Researcher: The target is ribosome maturation factor RimP from Intrasporangiaceae: MGSDQDILEQVSDALGDDFTVAAVAVTPAGKRRVARITVERPVADPVGDTPVEPLTLDEIADATRLVSDALDASDVMGSQPYTLEVSTPGTDRPLTEPMHFRRTVGRLVEVTLRGSAADGLAPQGAKGDGTQVTGRVLATTADGVDLHVKGTKRSAPHTQHIPFAEISKGVAQVEFTRPDTTPAPGETED

The starting nanobody is: DVQLVESGGGLVQPGGSLRLSCAASGFTGGIDVQGWFRQAPGKEREFIGAILVDRGIAFYAVSVKGRFTISRDNSKNTLYLQMNSLRPEDTAVYYCAAIARKGKDDSDRIDYWGQGTLVTVSS

This is the structural model for those sequences.
């Protein structure tokens, strides 16, 4: 019986450049195992300003066939029965690496800042307890993420650059996606 | 003609269960993939899960982690979604979708969609 790393290698080889393996997990489910393989669209550069499209149903089906064929051709799962499940990442995945933020270009995110209480300063545009910033990801750069922070009755909309070094985590806020070319007038969301 | 007809939606209390059905008809060359999506008010449409019909392999969005199960009765040409431990955030219109198996002359991929069935999870 192979390890999760052995499974990752077999599946990654089969997916090639067409899909990225985001996670592998093998868990018990009674008398059988569930092998859960999480796939996503490959993105080569953590720097960018263009949205990453989610995988289509056809693409996920193609990835599932490739994974199924790879596992069938290999002994990596051993002789014990298993069920294969292929998944795509959920919207609630914590954003903790530059590539995670790259995949959120065009989406609304909430960024939790590190060390801001120890510094006694909040970045411009922070609200609430001063440790969180919510904005739409415009781009990622080599050192951070650019957010469009919506205006409130107390503050104008603005662009906020947040260095990755200052970020504890981000969480995508999948609600309304509005293109910048069709701006909502500075309405307050309550 | 090609149709996907969902049923089984309704009002359910938190912690409850529902089973959705999607009857497919008119797919002369067969179905390659059949699956479920949902759209909550004010949110983008979200992939739930699907099945490769020829292999019987299901695939799921991570967000439904272990609570939802997809199955298919090939003799009835019907896809099911068993939803357990329902939560208010599962409230949405649930859509069935399918990709037809390609014929020898069909170069275009066409996604077919049902009209949806409403699931409301509320006390």
């Amino acid at each position: 019986m192979g390890s999760d790393q052995d499974i990752l290698e077999q599946v990654s080889d089969a997916l090639g450049d067409d899909f990225t393996v985001a996670a592998v997990a093998v868990t018990p489910a009674g008398k059988r195992r569930v092998a859960r393989i999480t796939v996503e669209r490959p993105v080569a550069d953590p720097v960018g300003d263009t949205p990453v499209e989610p995988l289509t149903l056809d693409e996920i089906a193609d990835a599932t066939r490739l994974v199924s064929d790879a596992l069938d051709a290999s002994d990596v799962m051993g002789s014990q029965p298993y069920t294969l499940e292929v998944s795509t990442p959920g919207t609630d995945r914590p954003l903790t690496e530059p590539m995670h933020f790259r995949r959120t270009v065009g989406r609304l995110v909430e960024v939790t800042l590190r060390g801001s209480a120890a510094d006694g300063l909040a970045p411009q545009g922070a609200k609430g307890d001063g440790t969180q910033v919510t904005g739409r990801v415009l781009a990622t750069t080599a050192d951070g993420v650019d957010l469009h922070v919506k205006g409130t009755k107390r503050s104008a909309p603005h662009t906020q650059h947040i260095p990755f070094a200052e970020i504890s985590k981000g969480v995508a806020q999948v609600e309304f996606t509005r293109p910048d070319t069709t701006p909502a007038p500075g309405e307050t969301e309550d | 003609d090609v149709q996907l007809v969902e049923s089984g939606g309704g009002l359910v209390q938190p912690g409850g269960s529902l089973r959705l059905s999607c009857a497919a008809s008119g797919f002369t060359g067969g179905i390659d993939v059949q699956g479920w999506f949902r759209q909550a008010p004010g949110k983008e449409r979200e992939f739930i899960g699907a099945i490769l019909v020829d292999r019987g392999i299901a695939f799921y969005a991570v967000s439904v982690k272990g609570r939802f199960t997809i199955s298919r009765d090939n003799s009835k040409n019907t896809l099911y979604l068993q939803m357990n431990s329902l939560r208010p955030e599962d409230t949405a219109v649930y859509y069935c979708a399918a990709i037809a198996r390609k014929g020898k002359d069909d170069s275009d991929r066409i996604d077919y969609w049902g009209q949806g069935t409403l699931v409301t999870v509320s006390s």

Modeller: All structures and binding effects here, however plausible, are computed rather than measured.

Researcher: Numbering each chain sequentially, binder Phe59 in CDR2 contacts target Leu57, Ile60, Ala61 and Val86. Is p.Phe59Val favourable or unfavourable for predicted binding?

Modeller: Favourable, so this variant becomes the template. Val59 sits against target Ile60, Thr64 and Val86. Binder Val33 reaches target Ala61, and binder Tyr60 gains a backbone hydrogen bond with target Thr88. A smaller hydrophobic side chain may let the surfaces settle closer.

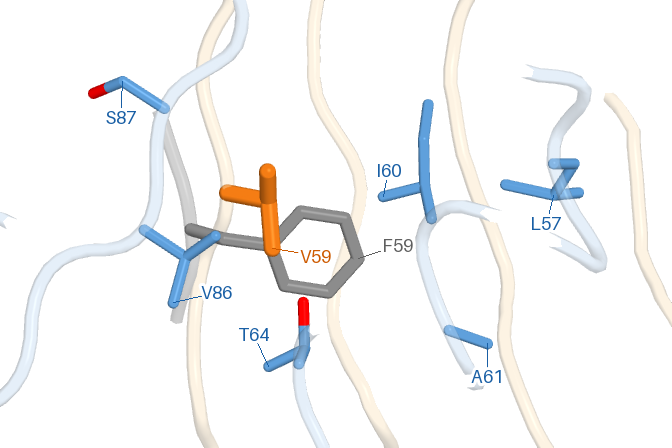
Binder p.Phe59Val, old side chain gray and new orange, with target Leu57, Ile60, Thr64 and Val86 in blue. The close-ups each come from a single predicted structure, whose polar contacts are dashed; some don't hold up in repeat predictions, and the text doesn't count them.

Researcher: Binder Ile110 in CDR3 has no lasting target contact. Would p.Ile110Leu make this nanobody worse at binding the target, or better?

Modeller: Neither, by prediction, so the template stays. Leucine also finds no stable partner, which probably explains this, although binder Lys65 leaves target Arg36.

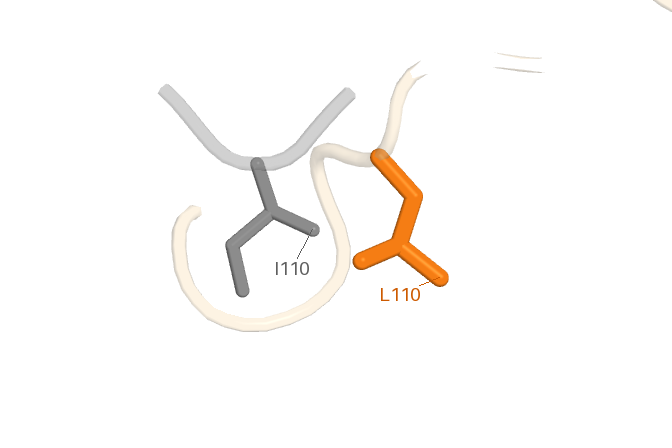
Binder p.Ile110Leu, with no target residue near enough to draw.

Researcher: Binder Val59 touches target Ile60, Thr64 and Val86. Does p.Val59Gly weaken or strengthen the association?

Modeller: It greatly weakens the predicted association. Glycine only grazes target Glu85 and Val86. The binder shifts, gaining contacts elsewhere but losing a backbone bond to target Thr88 and a salt bridge to Glu85. Position 59 seems to need moderate bulk: phenylalanine may crowd it, while glycine likely leaves a gap.

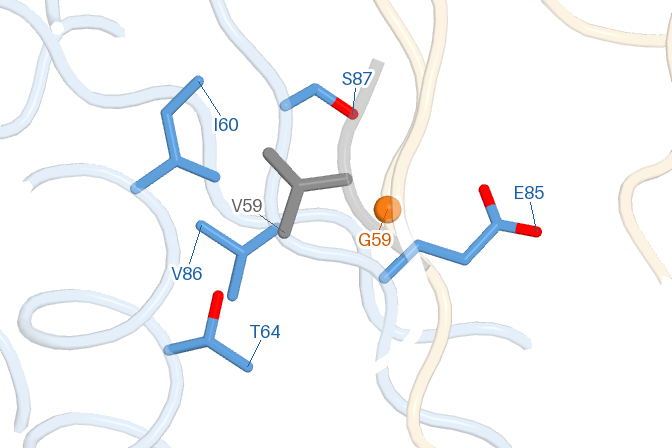
Binder p.Val59Gly with target Ile60, Thr64, Glu85 and Val86.

Researcher: Binder Ala98 in CDR3 just brushes target Leu57. Would the nanobody bind better or worse after p.Ala98Trp?

Modeller: Worse, the predictions suggest. Tryptophan makes no steady target contact, and the binder moves, losing hydrogen bonds to target Ser68 and Thr88 while gaining one to Ser87. Accommodating the large ring may disturb the binding face.

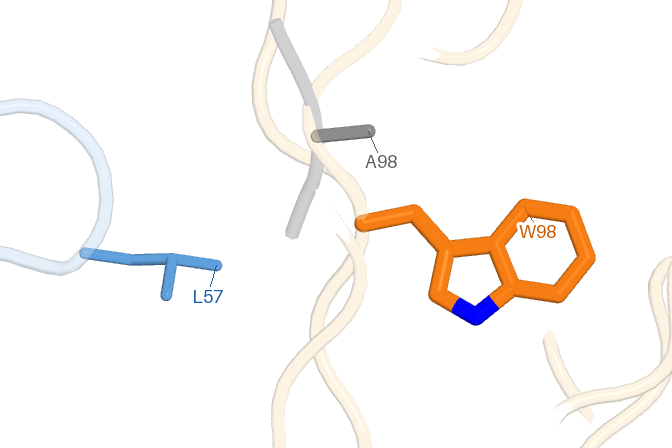
Binder p.Ala98Trp with target Leu57.

Researcher: Binder Ala50 in CDR2 also grazes target Leu57. Does p.Ala50Ile hold the target more firmly than the template does?

Modeller: No, far less firmly, as modelled. Isoleucine reaches target Leu57, Ile60 and Ala61, but the pose changes and binder Lys65 loses its salt bridge with target Glu85. The added bulk probably acts as a wedge against the helix.

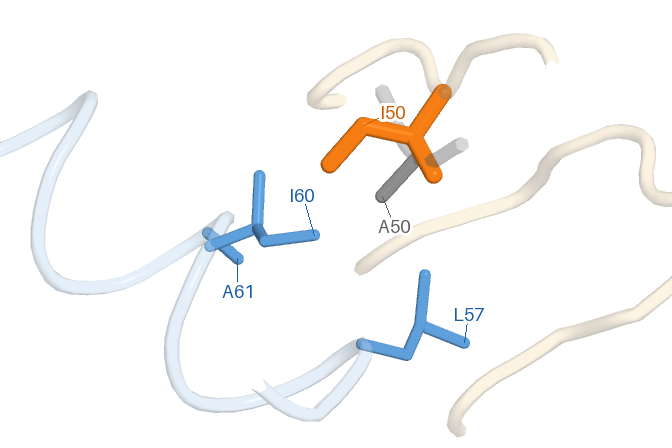
Binder p.Ala50Ile with target Leu57, Ile60 and Ala61.

Researcher: Binder Ile57 in CDR2 contacts target Thr64 and Leu84, and binder Ile99 in CDR3 contacts target Leu57 and Asp58. Is p.Ile57Leu/p.Ile99Leu favourable or unfavourable?

Modeller: It is predicted to be unfavourable. Both leucines keep the same partners, so the contacts don't explain the loss, and neither mutation can be singled out.

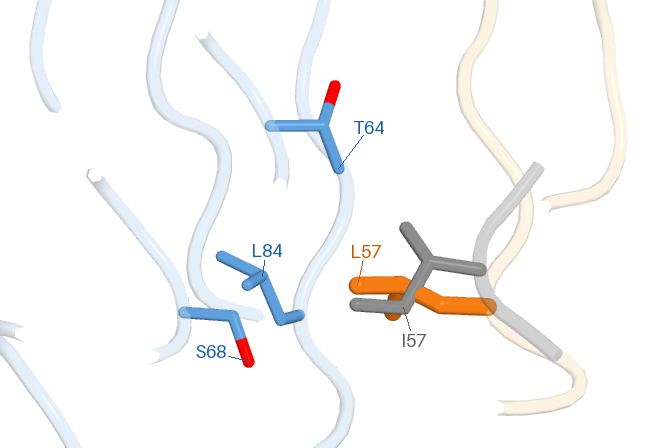
Binder p.Ile57Leu with target Thr64, Ser68 and Leu84.

Researcher: Binder Asp111 in CDR3 has no regular target partner. Hypothetically, would p.Asp111Gln give a worse binder or a better one?

Modeller: A better one, by prediction, and the mutation joins the template. Gln111 rests against target Leu57. A longer, uncharged side chain probably suits that hydrophobic neighbour better than a carboxylate does.

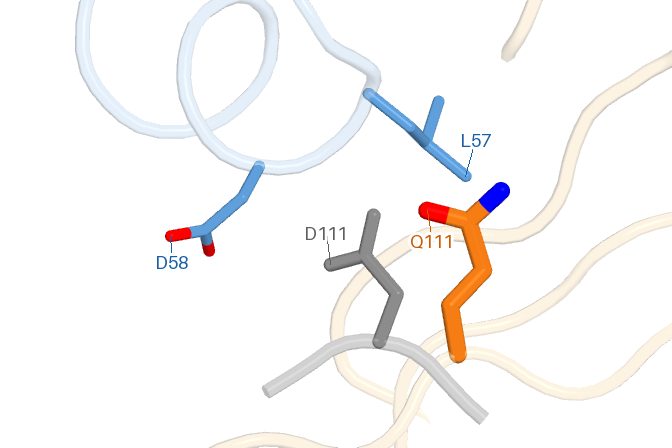
Binder p.Asp111Gln with target Leu57 and Asp58.

Researcher: Binder Val33 in CDR1 touches target Leu57 and Ala61, while binder Ala58 in CDR2 shares a backbone hydrogen bond with target Val86. Does p.Val33Ile/p.Ala58Pro weaken or strengthen the association?

Modeller: It strengthens the modelled association, and both mutations enter the template. Ile33 adds target Ile60 to its contacts, and Pro58 keeps the backbone bond. Isoleucine may fill spare room and proline may stiffen the backbone, but their contributions can't be separated.

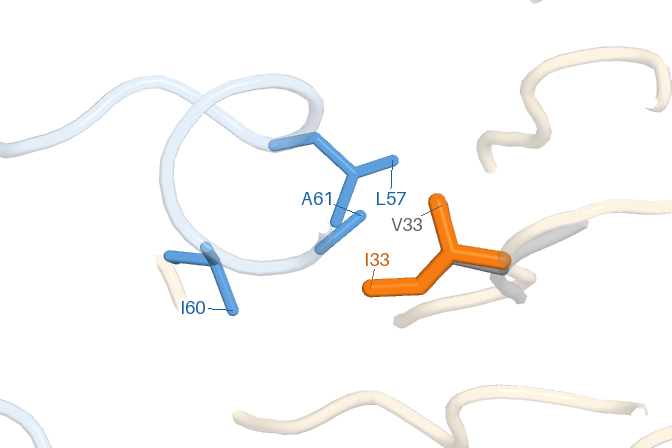
Binder p.Val33Ile with target Leu57, Ile60 and Ala61.

Researcher: Binder Asp32 in CDR1 forms a salt bridge with target Arg65. Would the nanobody bind better or worse after p.Asp32Thr?

Modeller: Neither; binding is expected to be similar, and the template stays. Threonine only skims target Ala61 and Arg65. Binder Asp54 also pairs with that arginine, perhaps making this bridge dispensable.

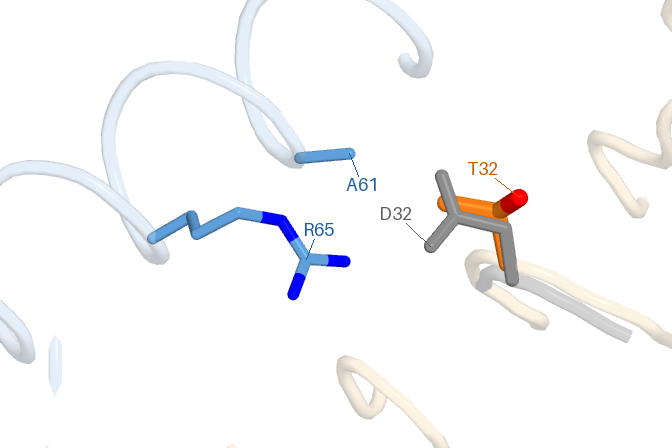
Binder p.Asp32Thr with target Ala61 and Arg65.

Researcher: Binder Arg55 in CDR2 lies against target Arg65, hydrogen-bonds to Ser68 and forms a salt bridge with Asp69. Does p.Arg55Ser leave the target more firmly bound?

Modeller: No, about as firmly in the predictions. Serine gives up those contacts, and binder Ile33 loses target Ile60. Relieving repulsion between the two arginines may offset the losses.

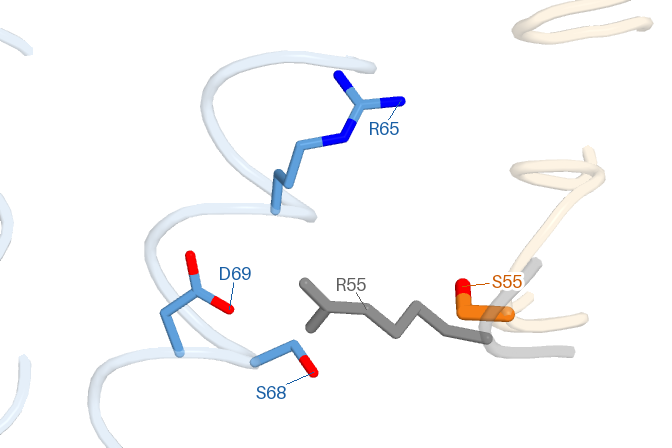
Binder p.Arg55Ser with target Arg65, Ser68 and Asp69.

Researcher: Binder Ala98 lightly touches target Leu57. Is p.Ala98Arg favourable or unfavourable?

Modeller: Neither; it looks neutral as modelled. Arginine also only brushes that leucine, so its charge apparently finds no use on the target.

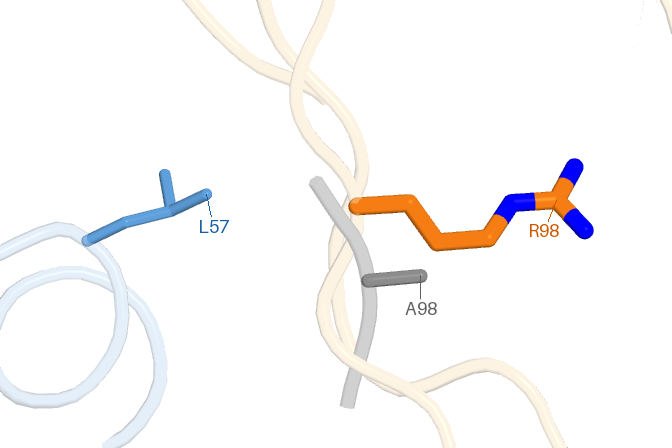
Binder p.Ala98Arg with target Leu57.

Researcher: Binder Asp54 in CDR2 has a salt bridge to target Arg65. Would p.Asp54Asn leave the nanobody worse at binding its target, or better?

Modeller: Neither is predicted. Asparagine keeps no steady target contact, and binder Ile33 slips off target Ile60. The bridge may be worth little, with binder Asp32 still available to the arginine.

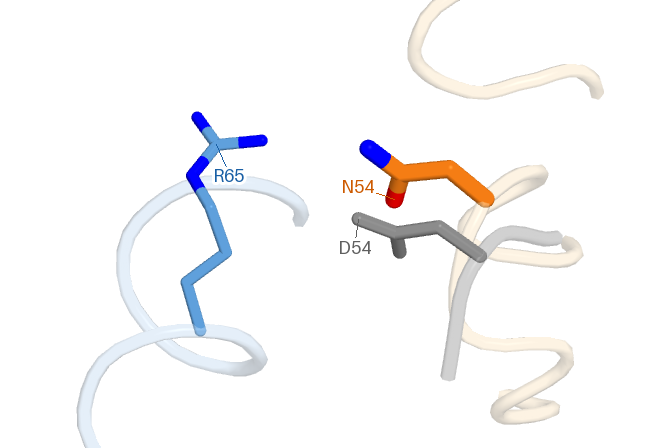
Binder p.Asp54Asn with target Arg65.

Researcher: Binder Asp32 pairs with target Arg65, and binder Ile57 lies against target Thr64 and Leu84. Does p.Asp32Leu/p.Ile57Tyr weaken or strengthen the association?

Modeller: It sharply weakens the computed association. Leu32 has no lasting target contact, and Tyr57 trades target Thr64 for Ser68 while keeping Leu84. Since threonine is tolerated at 32, a poorly fitting tyrosine is plausible, but neither mutation appears alone.

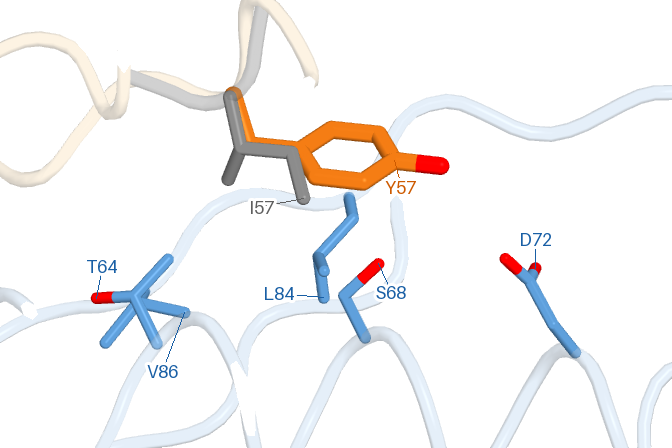
Binder p.Ile57Tyr with target Thr64, Ser68 and Leu84.

Researcher: Binder Ile33 contacts target Leu57, Ile60 and Ala61, and binder Val59 contacts target Ile60, Thr64 and Val86. Would the design bind better or worse after p.Ile33Val/p.Val59Phe?

Modeller: Worse, by prediction. Val33 loses target Ile60, Phe59 spreads across target Val39, Ile60 and Val86 to Thr88, and binder Phe37 loses target Leu57. Both mutations restore starting residues. Crowding by the ring would fit the first variant, though the shorter residue at 33 may also matter.

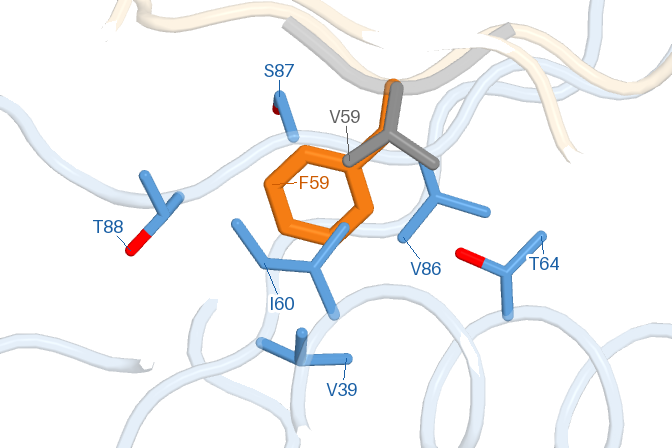
Binder p.Val59Phe with target Val39, Ile60, Val86 and Thr88.

Researcher: Binder Asp54 pairs with target Arg65, and binder Arg109 in CDR3 rests on target Asp58 in a salt bridge. Does p.Asp54Gly/p.Arg109Asn hold the target more firmly?

Modeller: No, the expected grip is much the same. Gly54 loses contact, while Asn109 stays against target Asp58 with a hydrogen bond, which may substitute for the bridge. Binder Arg55 also no longer holds its charge near target Arg65.

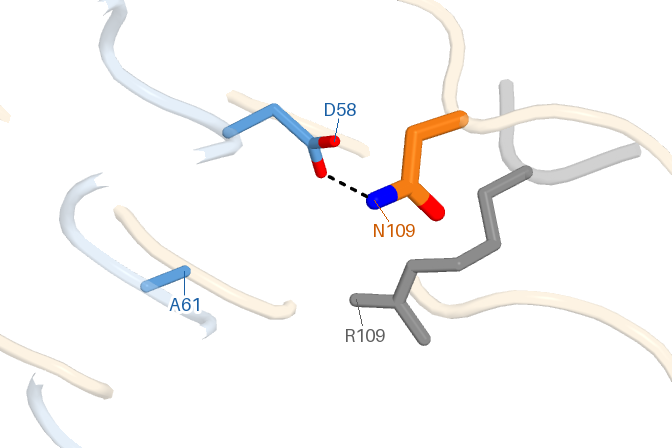
Binder p.Arg109Asn with target Asp58 and Ala61.

Researcher: Binder Ala98 still just reaches target Leu57. Is p.Ala98Phe favourable or unfavourable?

Modeller: Neither; the prediction is neutral. Phenylalanine merely grazes that leucine too. With arginine also tolerated, bulk alone can't explain the tryptophan result; its particular shape, or the earlier template, may be responsible.

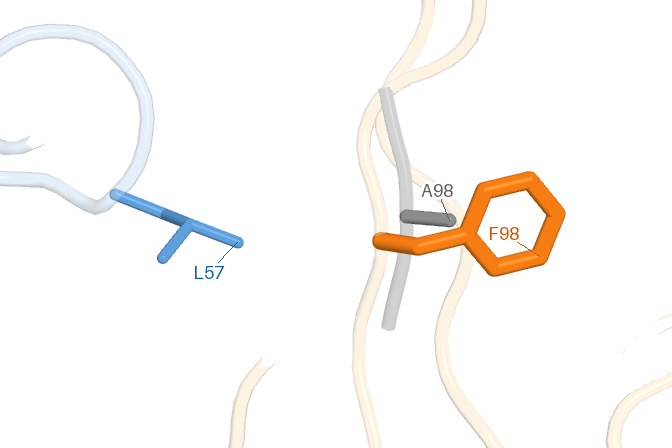
Binder p.Ala98Phe with target Leu57.

Researcher: Binder Arg55 meets target Arg65, Ser68 and Asp69, and binder Ile99 touches target Leu57 and Asp58. Would p.Arg55Lys/p.Ile99Thr make this a worse binder or a better one?

Modeller: Neither, as computed, so the template stays. Lys55 touches target Ser68 and keeps the Asp69 bridge. Thr99 hydrogen-bonds to target Asp58, but both it and binder Gln111 lose target Leu57. The new bond and reduced repulsion may balance the lost packing.

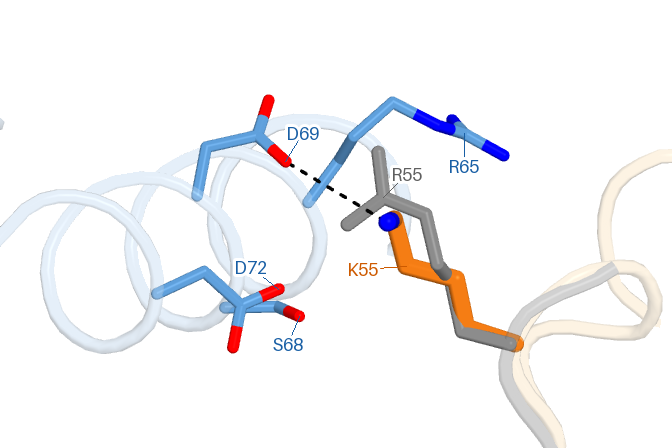
Binder p.Arg55Lys with target Arg65, Ser68 and Asp69.

Researcher: Which design is best overall?

Modeller: The one carrying p.Val33Ile/p.Ala58Pro/p.Phe59Val/p.Asp111Gln. It is predicted to bind far better than the start, with a confidently modelled interface: DVQLVESGGGLVQPGGSLRLSCAASGFTGGIDIQGWFRQAPGKEREFIGAILVDRGIPVYAVSVKGRFTISRDNSKNTLYLQMNSLRPEDTAVYYCAAIARKGKDDSDRIQYWGQGTLVTVSS

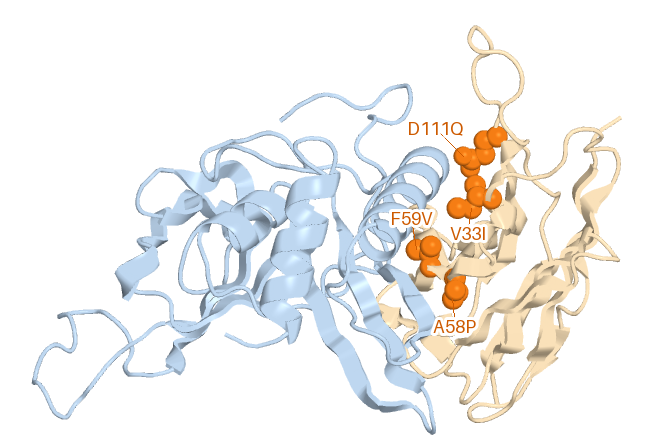
The final complex, target pale blue and binder pale orange, with mutated side chains as orange spheres.

Researcher: What does this target want from a binder?

Modeller: The predictions favour well-fitted hydrophobic cover for the target helix at Leu57, Ile60, Ala61 and Thr64. Binder Ile33, Phe37, Phe47, Leu52, Ile57, Val59 and Ile99 supply it, helped by uncharged Gln111. They also favour backbone hydrogen bonds from binder Pro58, Tyr60 and Val62 to the target strand at Val86 and Thr88.

The charged binder residues at 32, 54, 55 and 109 meet target Arg65, Asp69 and Asp58, but each can be replaced in some variant without predicted cost. The predictions favour keeping binder position 50 small and 59 compact and hydrophobic. They argue against glycine or phenylalanine at 59, isoleucine at 50 and tryptophan at 98, and suggest caution with binder Ile57, since both double mutations that replace it fare worse.